# Reading an antibody interface on a MoaD/ThiS family protein

A loop aspartate, hydrogen-bonded by three consecutive antibody residues, marks this site on the target, a MoaD/ThiS family protein from Candidatus Lokiarchaeota archaeon. No experiments stand behind these structures or binding outcomes; all are predictions.

Target sequence: MIMKVEILYFADFKDITGKDREFLELKENTVEGLTSEILSKYNPLKNLIWDEEIKKLKGNISIVINDKLITDKNKGETELIDGDKVAFLLPFAGG

Starting antibody Fv: VH: QVQLVQSGGGLVKPGGSLRLSCAASGFTFSRNSMSWIRQAPGKGLEWVSDIDPGDGDTEYADFVKGRLTISRDNVKNSMYLHMNSLRVEDTAVYYCARGRFSLDVWGQGTLVTVSA VL: EIVMTQSPGTLSLSPGETATLSCRASQMDNGIGVAWYQQRRGQAPRLLIYGASIRDTDTPDRFRGSGSGTDFILTISRLEPEDFAVYYCQYLLNSVITFGQGTKLEIK

This is the structural model for those sequences.
């Protein structure tokens, strides 16, 4: 069974990836699995979303799944299923 | 095919009650946020309420003041708007929609008329 | 409280022209941007654009969204007769959804 998720690229994510959205097949069905896939494909995203010291998503990055904001510190462990729509949100750039 | 089919509505007197229904098909209902939007005759769109996936949290517009209650039944793939203490200014077409910041599927609308 | 202000209120144009619709949020938020909806007479609204610039699957490429922060634009190139409708922008901040008051695009 092939599991696909839709990832949306807002703001700086769109600039780096050159895309509005993408469908990805995941090896691991979690937000962390999705993160690994997009960082492998678009290495510069690492600077926006990845904390190298703790090997996790930066604490100030928010995840949206099917229009629901996920704020749990364990957000990387959140399970994904086929057809889920996911986005990463950056904090406000000085507003 | 993804769709939302609405039922309920009608004419009621001020102070009355109604229950609006929204039946979903073609997608995993329990994994999606759902919203109610209303539109008074000749007026614009106004958000009423939404409900998170699963047995998730609810949010309401300030004008609701506890009179309208959103709920979902993930077994029946349906969302409801329970309306109580209705006022003339609640007269509107009520739409159900999938999502929150991207309302990408809409029901056909249900007219609620509150008239003495 | 967020207020979404659309301008102009009414825009009168002919087919083939380009429409520019504006939407301004009273507060800046999380960088998602606005969604844009089209409502033809007698129909439910239809999503066109979300995240300020992402076209929904069935949205023709003549519809383009732009903007960030508090100022957002919907541009409709090469207007077709079916494009004459009412357009709403929508924003989400602090769990509250707010719509603009709408821009009516009417045939000249």
């Amino acid at each position: 069974m092939i599991m696909k998720v839709e990832i949306l690229y807002f703001a700086d994510f769109k600039d780096i990836t050159g895309k509005d959205r993408e469908f990805l097949e995941l090896k691991e069905n979690t937000v962390e699995g999705l993160t690994s896939e997009i960082l492998s494909k678009y290495n510069p995203l690492k600077n926006l979303i990845w904390d190298e010291e703790i090997k996790k998503l930066k604490g100030n990055i928010s995840i949206v799944i099917n229009d629901k904001l996920i704020t749990d510190k364990n957000k990387g462990e959140t399970e994904l299923i086929d057809g889920d729509k996911v986005a990463f949100l950056l904090p406000f750039a000085g507003g | 095919q993804v769709q939302l089919v609405q039922s309920g509505g009608g004419l009621v007197k001020p102070g009355g009650s109604l229950r609006l229904s929204c039946a979903a098909s073609g997608f995993t209902f329990s994994r999606n946020s759902m919203s109610w939007i209303r539109q008074a005759p000749g007026k614009g769109l106004e958000w009423v309420s939404d409900i998170d996936p699963g047995d998730g949290d609810t949010e309401y517009a300030d004008f609701v003041k506890g009179r309208l209650t959103i709920s979902r039944d993930n077994v029946k793939n349906s969302m409801y708007l329970h309306m109580n203490s209705l006022r003339v200014e609640d007269t509107a077409v009520y739409y159900c929609a999938r999502g929150r910041f991207s309302l990408d599927v809409w029901g056909q609308g249900t007219l609620v008329t509150v008239s003495a | 409280e967020i207020v979404m202000t659309q301008s102009p209120g009414t825009l009168s144009l002919s087919p083939g022209e380009t429409a520019t619709l504006s939407c301004r949020a009273s507060q800046m938020d999380n960088g998602i941007g606005v969604a844009w909806y089209q409502q033809r007479r007698g129909q439910a609204p239809r999503l066109l654009i979300y995240g300020a610039s992402i076209r929904d699957t069935d949205t023709p490429d003549r519809f383009r969204g732009s903007g960030s922060g508090t100022d957002f634009i919907l541009t409709i190139s090469r207007l077709e007769p079916e494009d004459f409708a009412v357009y709403y922008c929508q924003y989400l901040l602090n769990s509250v959804i707010t719509f603009g008051q709408g821009t009516k695009l009417e045939i000249k």

Numbering runs sequentially along each chain. Antibody residues carry VH or VL, and all others belong to the target. Each mutant is compared with the baseline, the best design so far.

## 1. VH D52→I

VH D52 rests against target K68. What does isoleucine here do to binding?

Predicted binding is reduced, so aspartate stays. The mutant cannot be placed reliably, but an acid plausibly suits the neighboring lysine better than a hydrocarbon does.

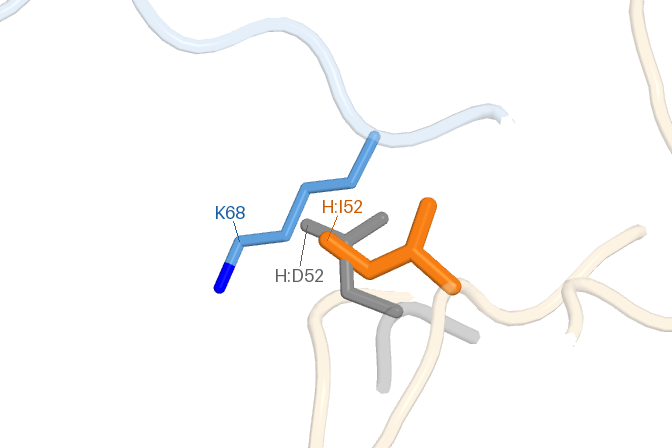
VH D52→I beside K68, with the old side chain gray, the new one orange and the target blue. In every panel, a dashed line is a polar contact in that particular model; a bond that most other predictions lack is treated as absent in the text.

## 2. VH F101→K and VL Y50→W

VH F101 contacts V64 and D67, while VL Y50 meets L8. Is binding preserved, improved or reduced with lysine and tryptophan?

It is greatly reduced in the prediction, and both mutations are dropped. No dependable pose emerges. A charge beside hydrophobic V64 may be costly, as may the tryptophan's bulk.

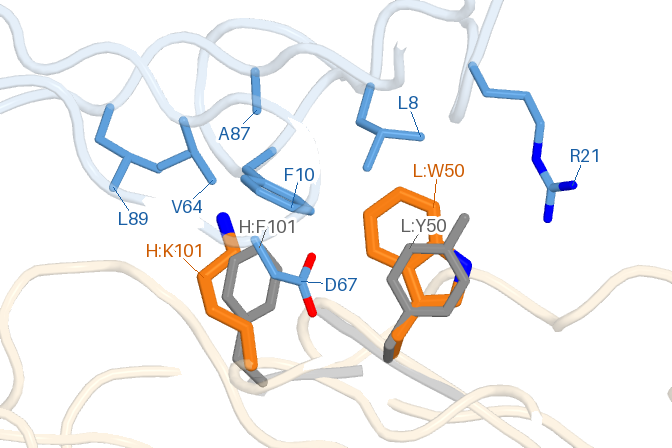
VH F101→K and VL Y50→W overlaid on the baseline pose, near L8, V64 and D67.

## 3. VH R100→K and VL R55→H

These arginines hydrogen-bond through their backbones to D67 and R21, respectively. Does replacing them strengthen binding?

No; predicted binding roughly matches the baseline, which stands. Both bonds survive, probably because they need no particular side chain, though VL M28 loses contact with G95.

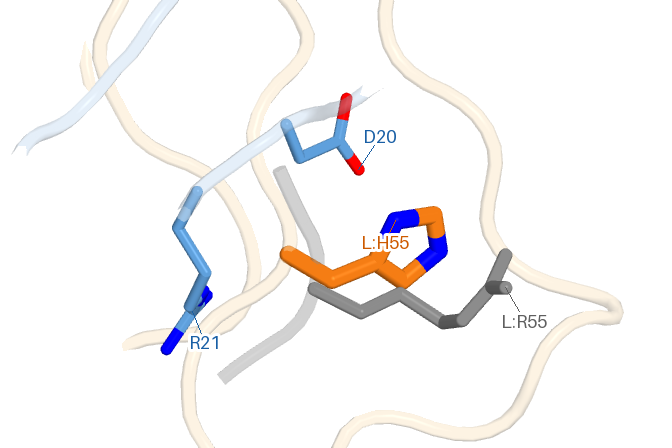
VL R55→H near D20 and R21.

## 4. VH S102→D

VH S102 hydrogen-bonds to D67 and K85. What follows from making it acidic?

Predicted binding is essentially unaltered, and serine stays. The aspartate forms a salt bridge with K85 but sits near negatively charged D67, and VH F101 loses its backbone bond. Gain and cost may cancel.

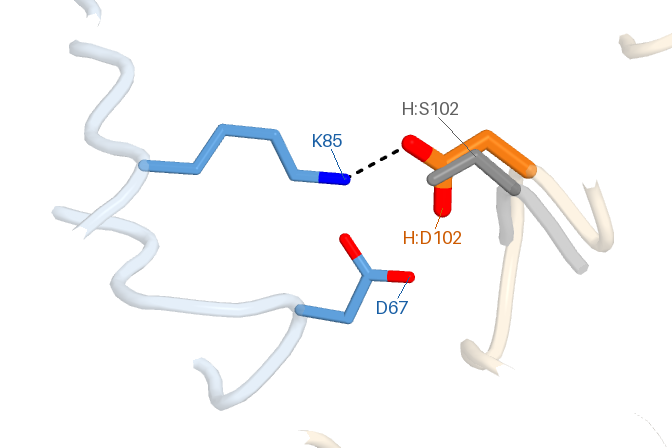
VH S102→D with D67 and K85.

## 5. VL M28→Q and VL T57→Q

VL M28 touches F92 and G95, and VL T57 hydrogen-bonds to R21. Do two glutamines preserve, improve or reduce binding?

Modelled binding is preserved, and neither is adopted. VL Q28 keeps only F92, while VL Q57 just grazes R21, suggesting that the lost contacts matter little.

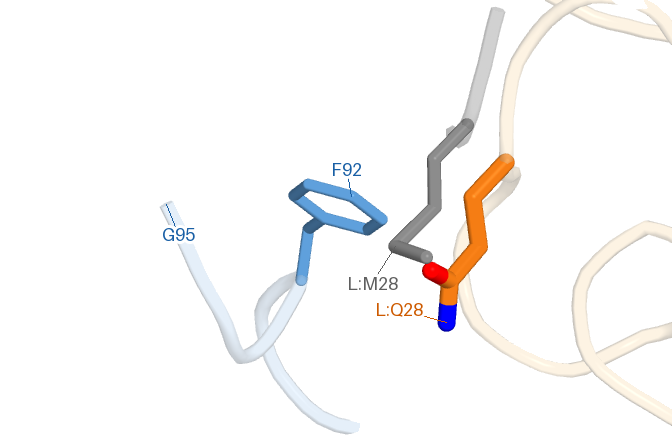
VL M28→Q near F92 and G95.

## 6. VH R100→Y

VH R100 holds D67 through its backbone. Does tyrosine bring stronger binding?

No; the prediction stays level, so arginine remains. Tyrosine keeps the bond and lies against D67 and K68, while VH D52 gains a salt bridge to K68. Possibly offsetting this, VH S102 loses its bond to K85 and VL M28 leaves G95.

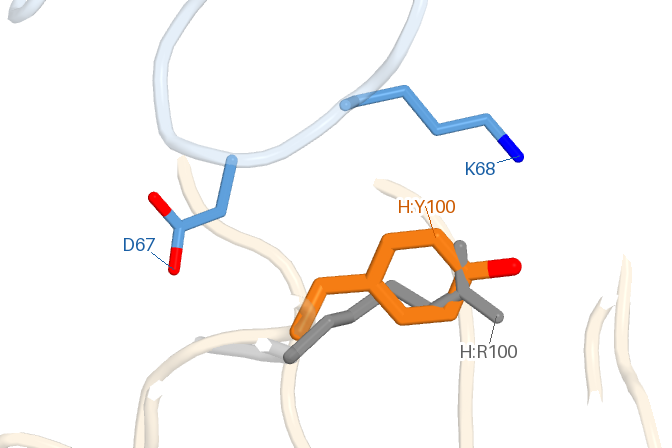
VH R100→Y beside D67 and K68.

## 7. VL I32→L

VL I32 leans on L89. How does its isomer leucine affect binding?

Computed binding hardly changes, and the baseline holds. Leucine also meets L89, as seems natural for an equally sized hydrophobe. Elsewhere, VL M28 loses G95 and VL I54 loses D20.

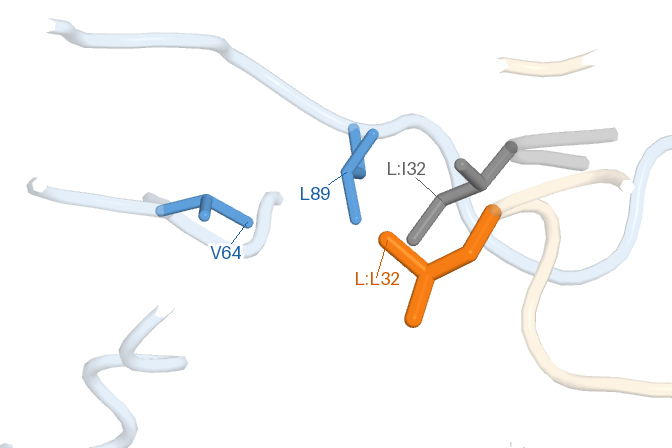
VL I32→L near V64 and L89.

## 8. VH F101→R and VL Y50→H

The VH ring touches V64 and D67, and the VL ring touches L8. Is binding preserved, improved or reduced with arginine and histidine?

Predicted binding is sharply reduced, so both originals stay. The pose is uncertain. Both mutants with a positive charge at VH 101 fare badly, which suggests a need for hydrophobic contact, but both also alter VL Y50.

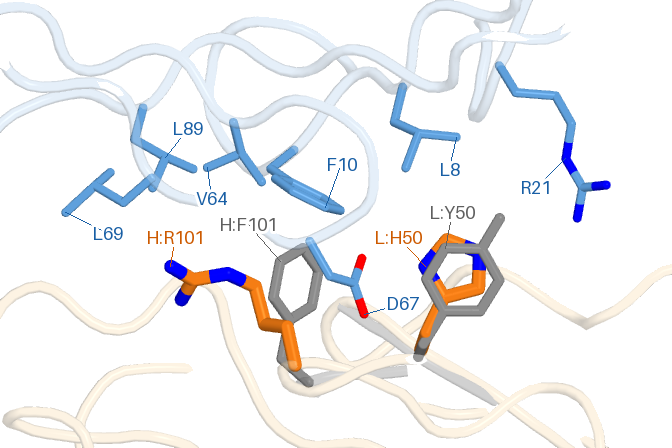
VH F101→R and VL Y50→H overlaid on the baseline pose, near L8, V64 and D67.

## 9. VH R31→H and VH S102→K

VH R31 bonds to N66, touches I81 and forms a salt bridge with D84; VH S102 bonds to D67 and K85. Do these mutations strengthen binding?

No, predicted binding weakens greatly, and the pair is discarded. Without a trustworthy pose, the cause is conjecture: histidine may forfeit the salt bridge, and lysine may repel K85.

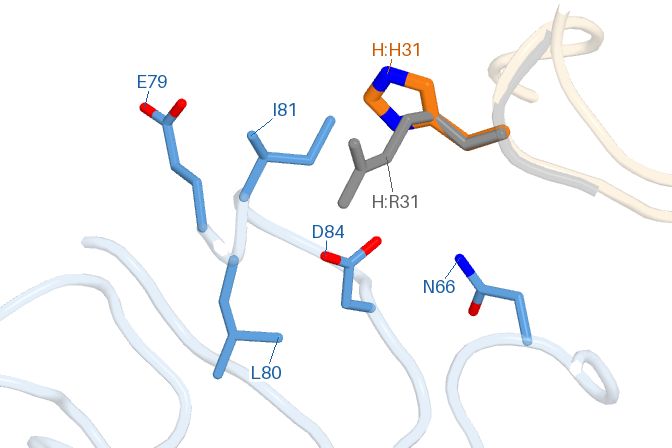
VH R31→H overlaid on the baseline pose, near N66, I81 and D84.

## 10. VH P53→L and VL D29→I

VH P53 sits against K68, and VL D29 against F92. What is the consequence of two branched hydrophobes?

Predicted binding is enhanced, and both enter the baseline. Yet VH L53 makes no consistent contact, VL I29 only brushes F92, and VL I54 loses F10. The benefit may be indirect, since VH D52 and VH D55 both gain salt bridges to K68. Neither mutation can be credited alone.

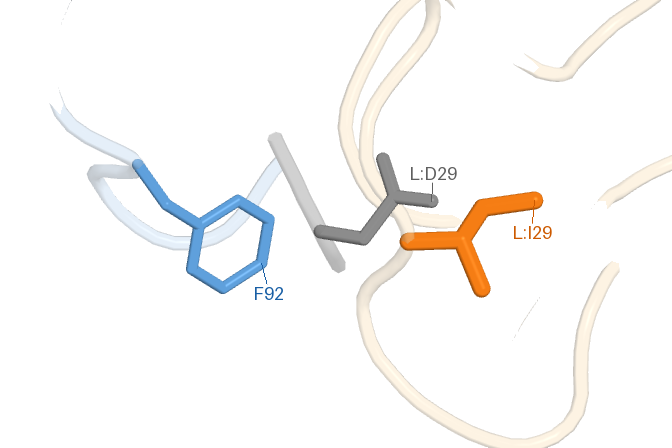
VL D29→I beside F92.

## 11. VH L53→W and VL I32→F

VH L53 lacks a steady partner, while VL I32 now touches F10 and L89. Do aromatic rings preserve, improve or reduce binding?

Modelled binding improves, and both are carried forward. VH W53 lies against I65, N66 and K68, hydrogen-bonding to the backbones of the first two and, through its own backbone, to K68. VL F32 spans F10, V64, A87 and L89. Both rings appear to fill unused space, though their contributions are not separated.

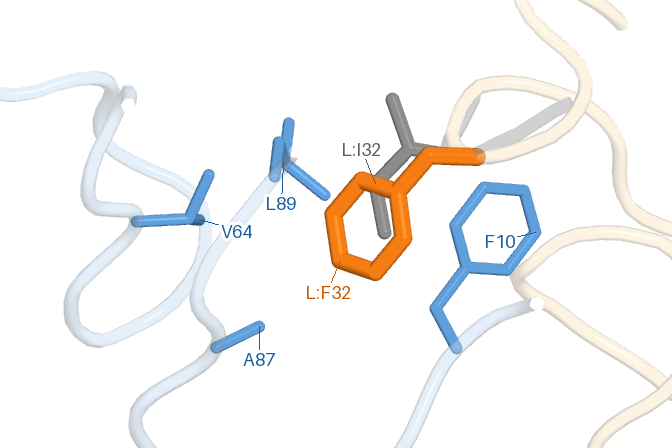
VL I32→F among F10, V64, A87 and L89.

## 12. VH R100→L

VH R100 still makes its backbone bond to D67. Does leucine give stronger binding?

No; predicted binding is about equal, and arginine stays. Leucine retains the bond and adds packing against D67, which apparently offers little.

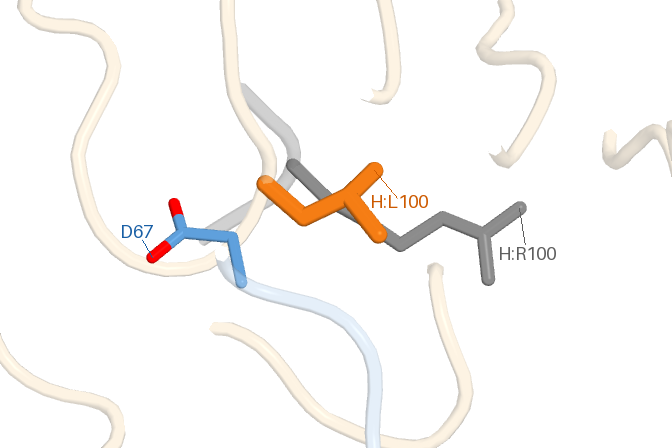
VH R100→L beside D67.

## 13. VL M28→A and VL I54→L

VL M28 contacts F92, and VL I54 contacts D20. What do alanine and leucine mean for binding?

Computed binding is much the same, so neither is kept. Alanine still reaches F92, suggesting that length is unnecessary there. Leucine keeps D20 and adds L8 and F10, with no evident net benefit.

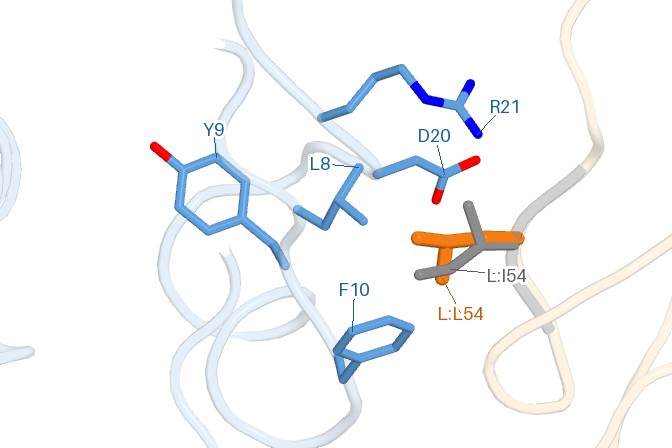
VL I54→L near L8, F10 and D20.

## 14. VH S33→I

VH S33 only skims N66 and D67. Is binding preserved, improved or reduced with isoleucine?

It is improved in the prediction, making this the new baseline. Isoleucine presses against D67 and K68, probably filling a gap beside the carbon portions of these charged residues. Here the gain belongs to a single mutation.

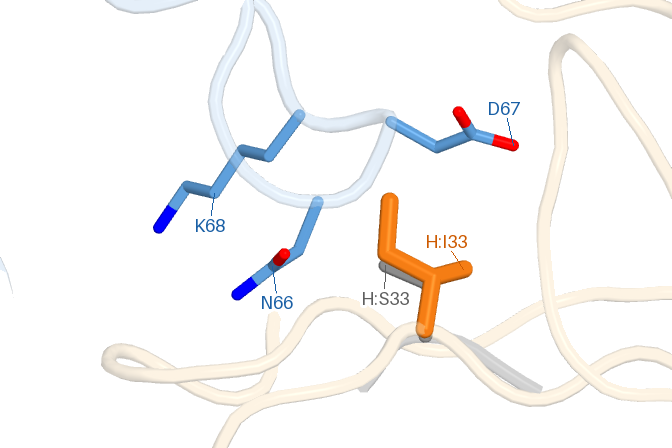
VH S33→I beside N66, D67 and K68.

## 15. VH I33→N and VL G31→Y

VH I33 contacts D67 and K68, while VL G31 scarcely reaches F10. Do asparagine and tyrosine strengthen binding?

No, predicted binding weakens, and the baseline stands. Asparagine trades packing for a hydrogen bond to the D67 backbone. Tyrosine meets F10 and A11, but VL F32 loses A87. Lost packing may outweigh the gains, which include a salt bridge from VH D104 to K85.

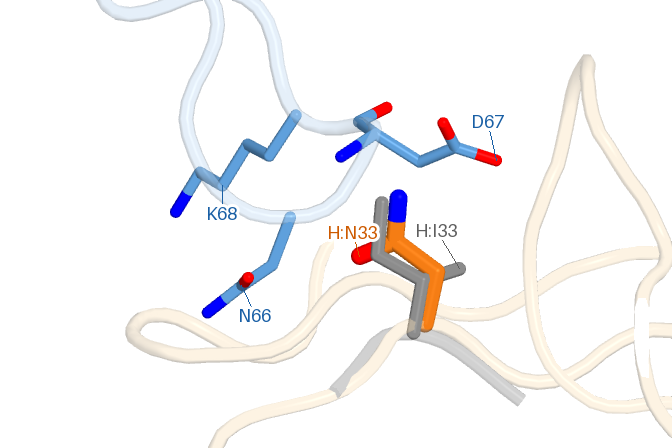
VH I33→N beside N66, D67 and K68.

## 16. VH R31→N and VL G31→F

VH R31 engages N66, I81, D84 and now the E79 backbone; VL G31 grazes F10. How does binding respond to this pair?

Predicted binding is greatly reduced, and both are rejected. Asparagine keeps N66 and I81 but loses the D84 salt bridge and the E79 bond. Phenylalanine meets F10 and A11 as tyrosine does, and VL F32 again loses A87. That similarity points to the missing arginine for the larger drop, without proving it.

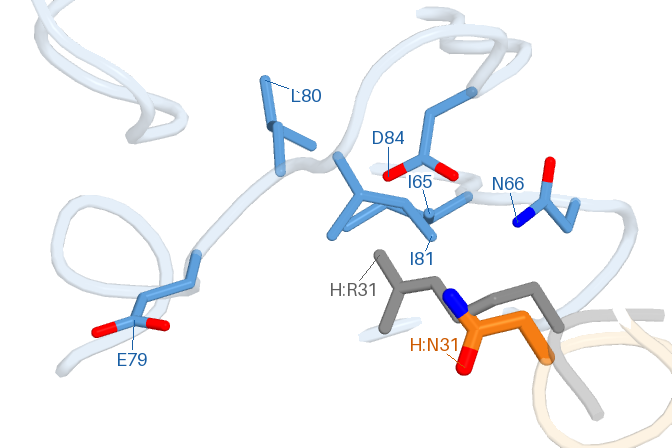
VH R31→N near N66, E79, I81 and D84.

## 17. VH R100→S

VH R100 contacts D67 only through its backbone bond. Does a small serine preserve, improve or reduce binding?

Predicted binding is preserved, and the baseline is unchanged. Serine keeps that bond and adds another to the D67 backbone. Every replacement tried here retains the original bond, which likely explains the tolerance.

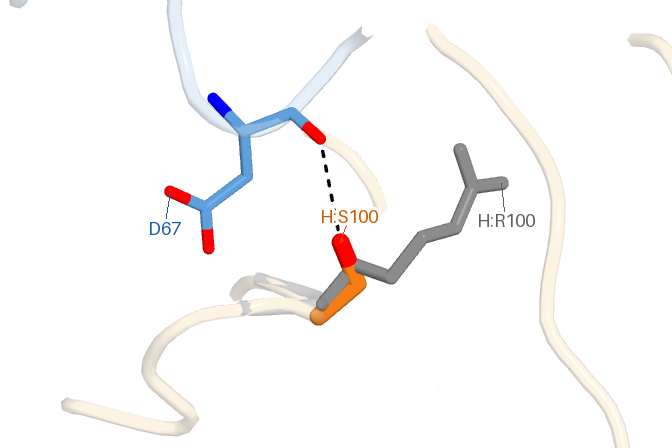
VH R100→S beside D67.

## The resulting design

The best design carries VH S33→I, VH P53→W, VL D29→I and VL I32→F. It is predicted to bind far better than the start, with a confidently modelled interface.

Final sequence: VH: QVQLVQSGGGLVKPGGSLRLSCAASGFTFSRNIMSWIRQAPGKGLEWVSDIDWGDGDTEYADFVKGRLTISRDNVKNSMYLHMNSLRVEDTAVYYCARGRFSLDVWGQGTLVTVSA VL: EIVMTQSPGTLSLSPGETATLSCRASQMINGFGVAWYQQRRGQAPRLLIYGASIRDTDTPDRFRGSGSGTDFILTISRLEPEDFAVYYCQYLLNSVITFGQGTKLEIK

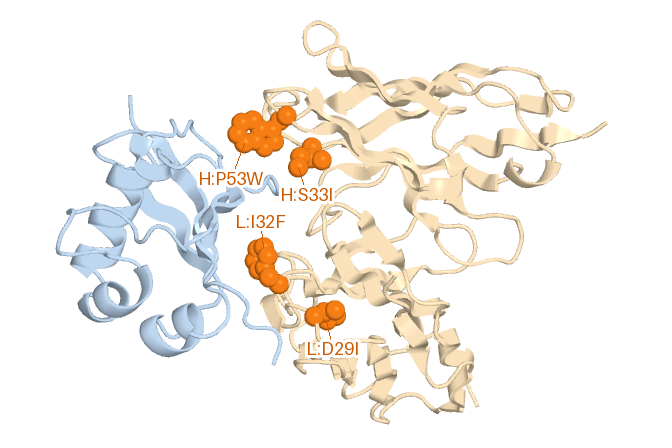
The final complex, with the target pale blue, the antibody pale orange and the mutated side chains as orange spheres.

## What this target wants

Around target I65 to K68, the predictions favor close packing combined with backbone hydrogen bonds: isoleucine at VH 33, tryptophan at VH 53 and phenylalanine at VH 101. They also favor acids at VH 52 and VH 55 beside K68, arginine at VH 31 reaching D84, and an aromatic ring at VL 32 across F10, V64, A87 and L89. Several of these preferences rest on paired mutations.

VH 100, VL 55 and VL 28 appear tolerant, and VH 102 accepts serine or aspartate. The predictions discourage isoleucine at VH 52. With less certain attribution, they also discourage positive charge at VH 101 or VH 102, replacing VH R31 or VL Y50, and large rings at VL 31.